# Designing an antibody Fv against an AAA family ATPase

The starting design was an antibody Fv, made of heavy-chain (HC) and light-chain (LC) variable domains, that had no reliably modelled position on its target. That target was an AAA family ATPase from an uncultured Rikenella species, possibly just one domain of the protein. All structures and binding effects described here are computational predictions, and none was measured in an experiment.

Target sequence: MIHRTLEDKLRQLATKYPFVTITGPRQSGKSTLAEMTFPDYHRVSLEDLDNRAFAAEDPRGFIATYPARTIIDEVQRVPSLLSYLQTHADRERQTGMYILTGSQNTELMEAVDQS

Starting Fv: VH: EVQLQESGPSLVKPSQTLSLTCSVTGDSISRGTWSWIRKFPGNKLEYMGYIHAGGATIYHPSLKSRISITRDTSKNQHYLQLSSVTTEDTATYYCANSNFAYWGEGTLVTVSA VL: DIVLTQSPATLSVTPGDSVSLSCRASQSIGLKLHWYQQKSHESPRLLIKYASFLESGIPSRFSGSGSGTDFTLSINSVETEDFGMYFCQQTRREPYTFGGGTKLEIK

Predicted starting complex, target first:
């Protein structure tokens, strides 16, 4: 019931913006909320060191692997990825391309929220 | 409403390639994630991997050198190929949708000389 | 790989009993634990998602609890149709893994 309201708001935001950001403390359930709201989205976590290294060392390859409809958990782990995502979203001009979660990195998360 | 159905040969010889088809009705495979899971004798389940709507694939690391998951959106089908099979690959193979609410009926594949 | 250990391996009960099934993860998986039922000659059936959320169409006698490493599936007043295998699955980290299962059987 309460989760249904938050899910409806997130779905609505995803129709308007290329990125939707979910922020909060660690273990606050933000990745679970994202997955429940967008069950058909691909899921990739940057807490996984292999995913983190891929995103950091080959961000264009990372975006080629996850070009849209993707939940990226803990995006603050690779701050440089956001610039590549922004460029990609500007070229594609689609909504709901990425759901981003983060817990620490106010500067990065503020930029994502404003886009 | 969503229905998934596995099809393919039930007997495969060692060293050959196991090939299965998952046919989907009631939903489009151009959206979401489409998974393969297998159940070994002895009730052990293994998540093999999936293909996402954008074409990205994720595979179990132990299978990465032998597995391929592909799709044909015009037929609304996705496919599993597992090369160089051994008797240890004998299992019931399932396909499932992105939230695991819908599973195929499963198909038993026996690897035997 | 995250190992899920289910206990007990077999649970023998009389219809009407209430039971609890355990799933323990080798490392924290947060809430990303799901429960499935599989009866003989059937495909797995999703019961509980994200530790505690009942899947649509599943009877309310099923419930789930836990977080981190210790998870429980509870069945209040077991019915004859509930006998079969129960599996937990984690989706916190790839590769996704399943527990070894608990067999619920009639005493």
């Amino acid at each position: 019931m309460i989760h249904r309201t938050l899910e409806d708001k997130l779905r609505q935001l995803a129709t308007k913006y290329p990125f939707v950001t979910i922020t909060g403390p660690r273990q606050s359930g933000k990745s679970t909320l994202a997955e429940m709201t967008f069950p058909d989205y691909h899921r990739v976590s940057l807490e996984d060191l292999d995913n983190r290294a891929f995103a950091a060392e080959d961000p264009r390859g990372f975006i080629a692997t996850y070009p849209a409809r993707t939940i990226i958990d803990e995006v603050q782990r690779v701050p440089s990825l956001l610039s590549y995502l922004q460029t990609h979203a500007d070229r594609e001009r689609q909504t709901g391309m990425y759901i981003l979660t983060g817990s620490q990195n106010t500067e990065l998360m503020e930029a994502v929220d404003q886009s | 409403e969503v229905q998934l159905q596995e099809s393919g040969p039930s007997l495969v010889k060692p060293s050959q390639t196991l090939s299965l088809t998952c046919s989907v009705t009631g939903d489009s495979i151009s959206r979401g994630t489409w998974s393969w899971i297998r159940k070994f004798p002895g009730n052990k389940l293994e998540y093999m991997g999936y293909i996402h709507a954008g074409g990205a694939t994720i595979y179990h690391p132990s299978l990465k050198s032998r597995i391929s998951i592909t799709r044909d959106t015009s037929k609304n089908q996705h496919y599993l190929q597992l090369s160089s099979v051994t008797t240890e690959d004998t299992a019931t193979y399932y396909c499932a949708n992105s939230n695991f609410a819908y599973w195929g009926e499963g198909t038993l594949v026996t690897v035997s000389a | 790989d995250i190992v899920l250990t289910q206990s007990p391996a077999t649970l023998s009960v009389t219809p009407g009993d209430s039971v609890s099934l355990s799933c323990r993860a080798s490392q924290s998986i947060g809430l990303k634990l799901h429960w499935y039922q599989q009866k003989s000659h059937e495909s797995p059936r999703l019961l509980i998602k994200y530790a505690s959320f009942l899947e649509s169409g599943i009877p309310s006698r099923f419930s789930g609890s836990g977080s981190g490493t210790d998870f429980t599936l509870s069945i209040n007043s077991v019915e004859t149709e509930d006998f079969g295998m129960y599996f937990c699955q984690q989706t916190r980290r790839e590769p996704y893994t399943f527990g070894g299962g608990t067999k619920l059987e009639i005493k």

Residues are numbered sequentially along each chain, without an antibody numbering scheme. Each variant was built on the best design so far and compared with it.

## The CDR loops of both chains

Under LC Y50->F, predicted affinity for the target went down. The mutation removed a hydroxyl from CDR-L2 while keeping the aromatic ring. Neither design docked reliably, so the loss could not be traced to a contact.

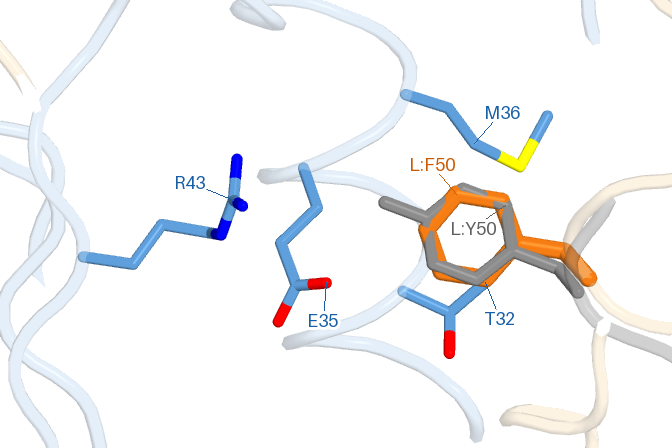
LC Y50->F near target T32, E35, M36 and R43, with the old side chain gray, the new one orange and target residues blue. Only one of the repeated predictions is pictured each time, with dashes for its possible hydrogen bonds; a bond that most other predictions lack is treated as absent in the text.

The variant with HC G32->I and LC Y50->N showed poorer predicted binding. It put a branched side chain into CDR-H1 and a small amide in place of the CDR-L2 ring. The pose remained uncertain, and the two effects could not be separated.

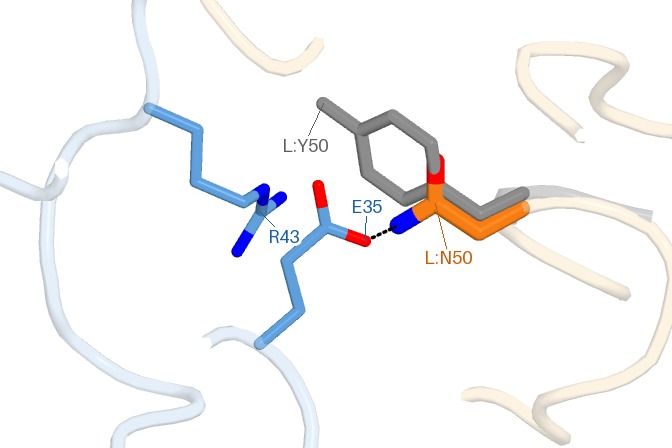
LC Y50->N near target E35 and R43, with the old binder laid onto the new pose.

In the presence of HC S98->Y, LC E94->P and LC Y96->H, modelled binding appeared diminished. CDR-H3 gained bulk, while CDR-L3 lost a charge and took on a rigid proline. No dependable interface emerged to explain the result.

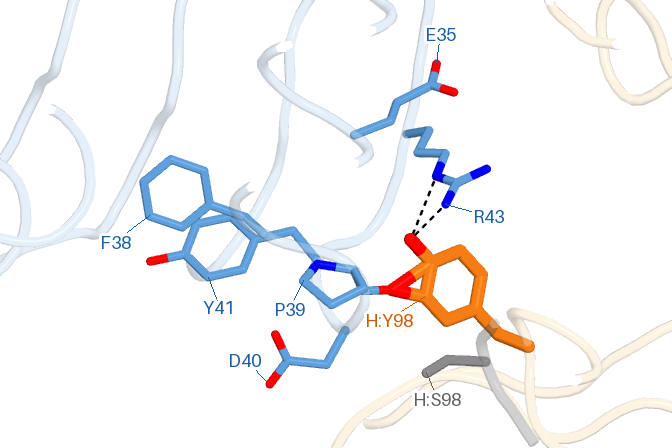
HC S98->Y near target E35, F38, P39, D40, Y41 and R43.

With LC K32->R, predicted binding came out weaker than for the starting design. This CDR-L1 position kept its positive charge but carried it on a broader guanidinium group. The placement of the Fv was still unresolved.

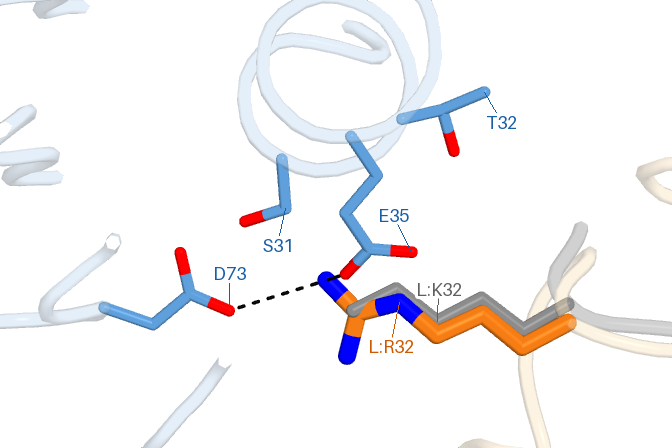
LC K32->R near target S31, T32, E35 and D73.

Had LC Y50->H and LC Y96->L been adopted, the target would have been held more weakly, according to the prediction. Tyrosines in CDR-L2 and CDR-L3 gave way to smaller residues, again without a trustworthy pose.

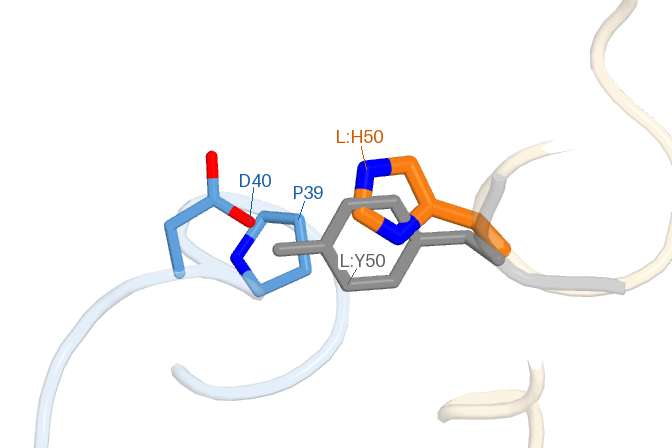
LC Y50->H near target P39 and D40, with the old binder laid onto the new pose.

Under HC G32->F, computed affinity fell. Both this ring and the earlier isoleucine replaced a flexible glycine, so CDR-H1 may have had little tolerance for bulk here, although no reliable structure was available to show it.

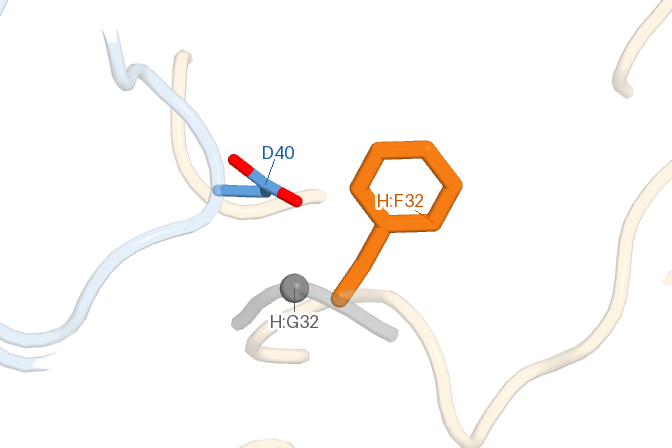
HC G32->F near target D40.

The variant with HC S98->R, HC N99->G and LC Y50->R showed poorer predicted binding. Adding positive charge to CDR-H3 and CDR-L2, along with a glycine, did not settle the docking. The starting design remained the best design so far.

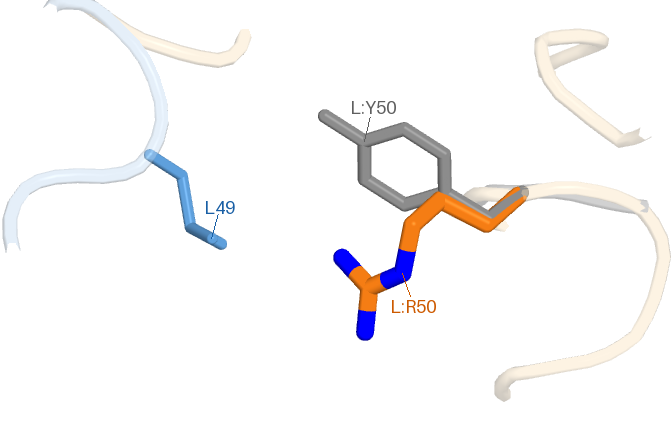
LC Y50->R near target L49, with the old binder laid onto the new pose.

## CDR-H2 and CDR-L1

In the presence of HC G54->S, predicted binding appeared enhanced. The Fv now took up a well-defined position, with the new CDR-H2 serine resting against P67 in a target loop. Serine offers a little more surface than glycine and restricts the backbone, and either property could have helped seat the loop. The mutation was carried forward.

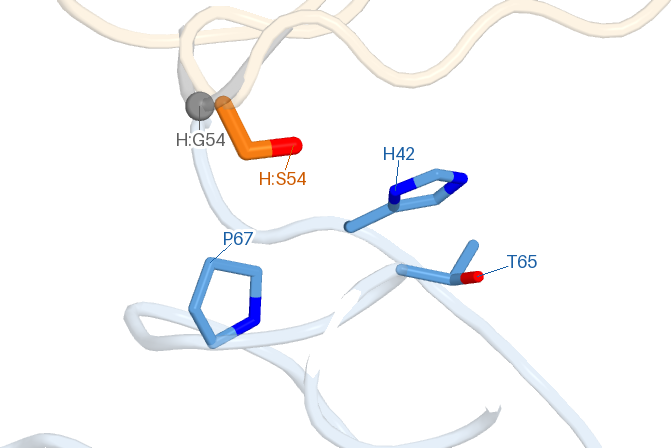
HC G54->S near target H42, T65 and P67.

With HC R31->L, LC K32->H and LC F53->Y, predicted binding came out far weaker than for the best design so far. Beforehand, HC R31 had only grazed target D40 and R69, and LC F53 had lain against target M36. LC K32 had been more involved, with a hydrogen bond to target S31 and salt bridges to E35 and D73. The variant had no reliable pose. Losing those salt bridges was a possible cause, but three simultaneous mutations could not establish it.

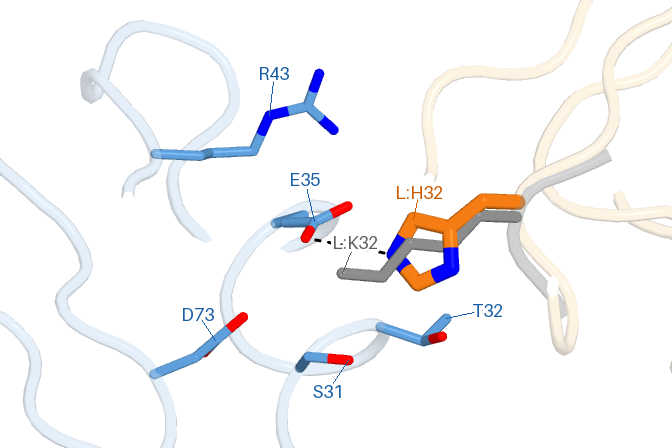
LC K32->H near target S31, T32, E35, R43 and D73.

Had HC H52->I and LC K32->H been the choice, the prediction was that the target would be held more tightly, and the pair was indeed kept. HC H52 had touched target H42 and hydrogen-bonded to its backbone. Isoleucine gave up that bond but packed against both H42 and Y66, a plausible fit of a nonpolar side chain to two rings. LC H32 traded the lysine's salt bridges for a hydrogen bond to target E35, so those bridges were dispensable in this setting.

The surrounding contacts also shifted. HC S54 and HC S98 gained hydrogen bonds to the backbones of target T65 and P39, respectively, and the LC T91 backbone bonded to target R43. Hydrogen bonds from HC Y50 to target H42 and from HC S98 to target D40 disappeared, as did a salt bridge from LC R93 to target D48. Neither mutation could be given sole credit.

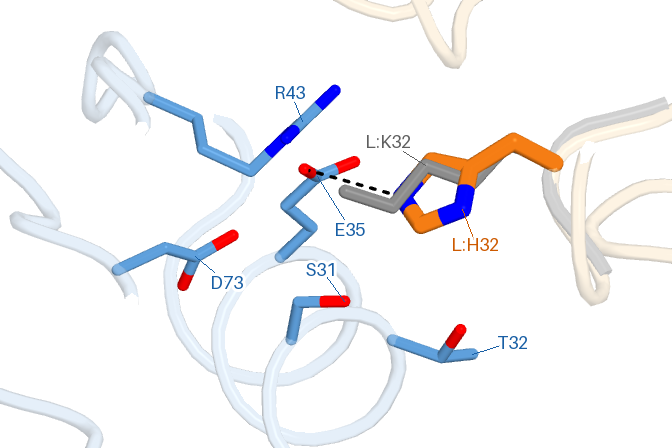
LC K32->H beside target S31, T32, E35, R43 and D73.

## CDR-L3, CDR-L2 and CDR-H3

Under LC R92->E, predicted affinity held about steady. The CDR-L3 arginine had made a backbone hydrogen bond to R43, on a target strand, while bringing two positive charges close together. Glutamate formed a salt bridge with R43 instead, and LC R93 regained its bridge to target D48. The better charge pairing brought no clear benefit, perhaps because exposed charges are also well satisfied by water. The best design so far was retained.

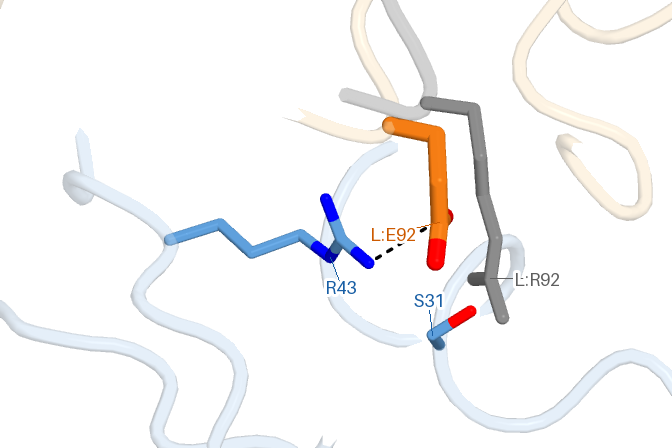
LC R92->E near target S31 and R43.

The variant with HC S98->D, LC L31->I and LC F53->Y showed much poorer predicted binding. HC S98 had bonded to the backbone of target P39, LC L31 had brushed target T32, and LC F53 had packed against target I2 and M36. The docking became uncertain. An aspartate close to target D40 could have been repelled, although it was not tested alone.

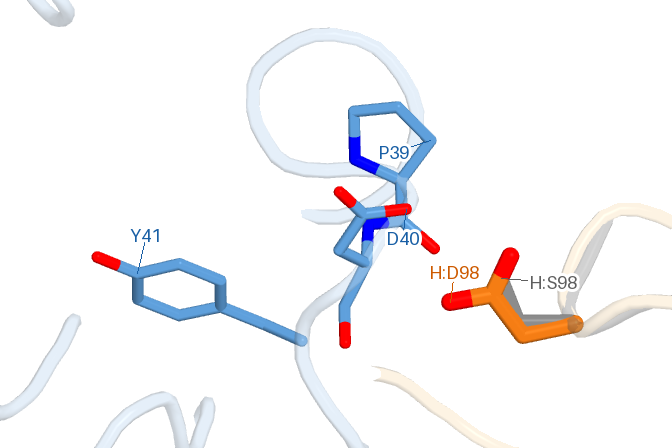
HC S98->D near target P39, D40 and Y41, with the variant laid onto the earlier design's pose.

In the presence of LC F53->Y alone, modelled binding appeared essentially unaffected. Tyrosine covered target I2 and M36 as phenylalanine had, suggesting that the ring supplied the contact and the hydroxyl added little. This mutation by itself therefore did not explain the preceding collapse. Phenylalanine stayed.

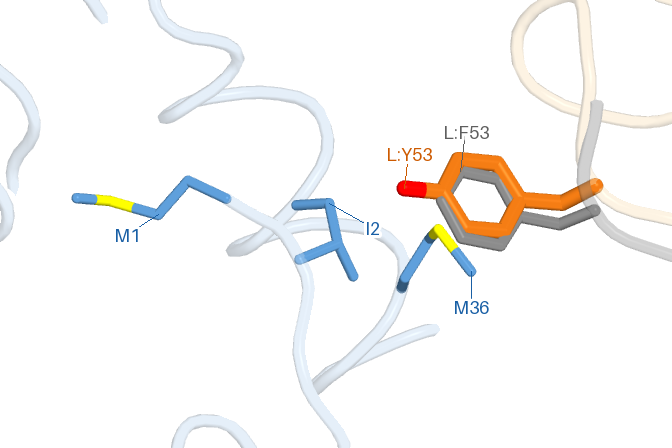
LC F53->Y near target M1, I2 and M36.

## The heavy chain and the target's loops

With HC I52->L, HC S98->V and HC N99->Q, predicted binding came out far weaker than for the best design so far, and the pose was no longer dependable. Leucine changed the shape of the side chain lying against target H42 and Y66. Valine removed the hydroxyl at a position that had bonded to the target P39 backbone, and glutamine lengthened a residue that had scarcely reached P39. Any of these could have contributed.

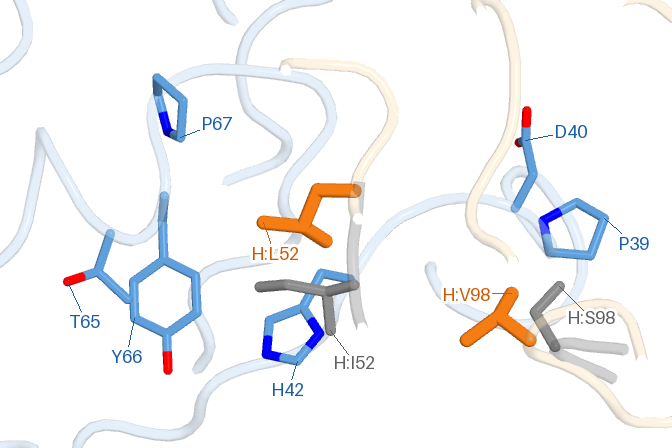
HC I52->L and HC S98->V near target P39, D40, H42, T65, Y66 and P67.

Had HC I52->S and HC S98->K been adopted, the target would have been held much more weakly, by the model's estimate. Serine offered little nonpolar surface for target H42 and Y66, while lysine put a long, charged side chain where a small one had met the target P39 backbone. Again no pose could be trusted. Both this variant and the previous one altered HC 52 and HC 98 together, leaving their separate importance unresolved.

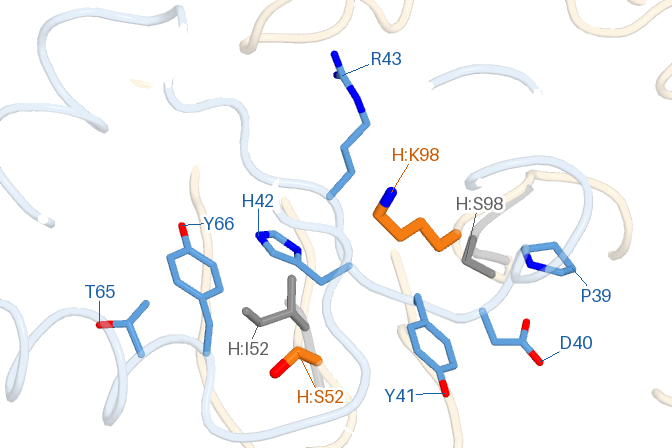
HC S98->K and HC I52->S near target P39, D40, Y41, H42, R43, T65 and Y66.

Under HC R31->L and HC I58->F, predicted affinity went up, and both mutations were carried forward. HC R31 had no persistent target contact by this stage, whereas leucine packed against target R69. Arginine has a nonpolar stem that leucine can lie along without bringing a like charge. Neither residue at HC 58, in CDR-H2, touched the target consistently, so contacts did not reveal its share of the gain. HC Y50 recovered its hydrogen bond to target H42, and HC S98 lost its bond to the target P39 backbone, which was evidently not essential.

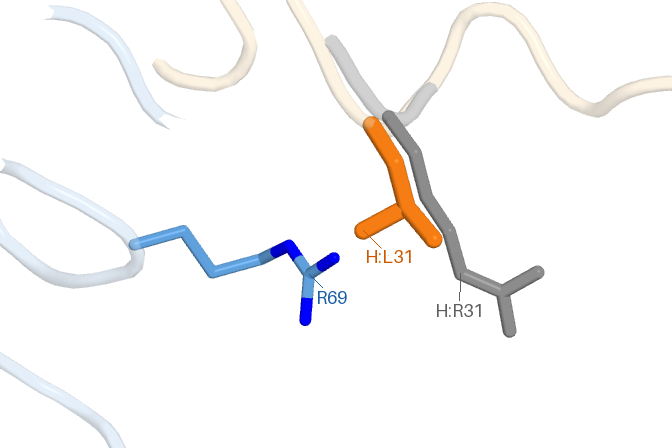
HC R31->L near target R69.

The variant with HC T33->D and LC F53->Y showed poorer predicted binding. In CDR-H1, threonine had only skimmed target H42, while aspartate packed against it and formed a hydrogen bond. However, HC Y50 lost its own bond to H42, and LC H32 lost its packing against target R43. LC 53 stayed on target M36 with either ring. Since the tyrosine had been neutral on an earlier design, aspartate was the likelier cause, possibly through the cost of partly burying its charge. The new hydrogen bond did not bring a net gain, and the variant was set aside.

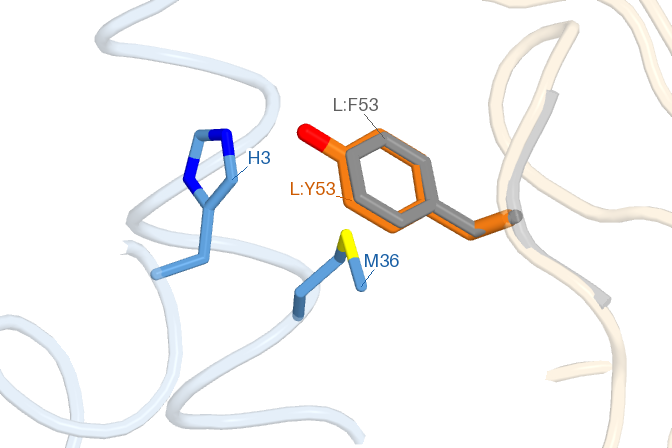
LC F53->Y near target H3 and M36.

In the presence of HC N99->K, HC F100->R and LC R92->E, predicted binding appeared enhanced. In CDR-H3, N99 had made only marginal contact with target P39, and F100 had made no lasting contact at all. K99 packed along P39, hydrogen-bonded to the backbone of target Y41 and formed a salt bridge with target E35. R100 paired with target D40. LC E92 again replaced the like-charge encounter at target R43 with a salt bridge, while the bond from HC Y50 to target H42 was lost.

Because LC R92->E had earlier been neutral alone, the CDR-H3 pair probably supplied much of the gain, with long basic side chains reaching acidic target residues. Their individual effects were not isolated. All three mutations were kept.

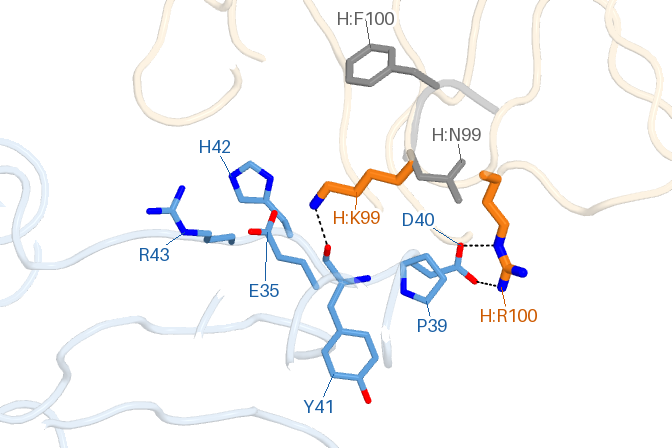
HC N99->K and HC F100->R near target E35, P39, D40, Y41, H42 and R43.

## The assembled interface

This last variant was the best design overall, with a confidently modelled interface and far better predicted binding than the start. It carried HC R31->L, H52->I, G54->S, I58->F, N99->K and F100->R, together with LC K32->H and R92->E.

Final Fv: VH: EVQLQESGPSLVKPSQTLSLTCSVTGDSISLGTWSWIRKFPGNKLEYMGYIIASGATFYHPSLKSRISITRDTSKNQHYLQLSSVTTEDTATYYCANSKRAYWGEGTLVTVSA VL: DIVLTQSPATLSVTPGDSVSLSCRASQSIGLHLHWYQQKSHESPRLLIKYASFLESGIPSRFSGSGSGTDFTLSINSVETEDFGMYFCQQTEREPYTFGGGTKLEIK

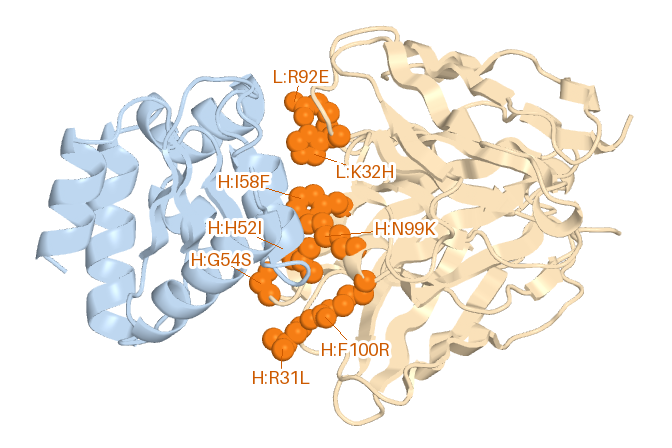
The whole final complex, with the target pale blue, the binder pale orange and side chains that differ from the start shown as orange spheres.

The predictions favored close packing by the heavy chain across target H42, Y66, P67 and R69. Small, polar HC S54, the only mutation that helped on its own, met P67 and the T65 backbone. Branched HC I52 lay against H42 and Y66, flanked in the final model by aromatic HC Y50 on H42 and HC F58 on Y66. Nonpolar HC L31 covered R69.

Around the target's charged residues, the favored design had complementary partners: basic HC K99 and R100 for E35 and D40, acidic LC E92 for R43, and basic LC R93 for D48. On the helical surface it used rings. LC H32 and Y50 hydrogen-bonded to target E35, Y50 also packed against target T32 and M36, and LC F53 covered target H3 and M36. Tyrosine served about as well at LC 53 when tested alone.

The predictions argued against bulk at HC 32, an acid at HC 33, arginine at LC 32, and replacing HC I52, HC S98 or LC Y50. Much of that evidence came from combined mutations or uncertain poses, so these are cautions more than rules. An added hydrogen bond or salt bridge was not enough in itself, and the favored designs combined such contacts with a well-seated surface of packed side chains.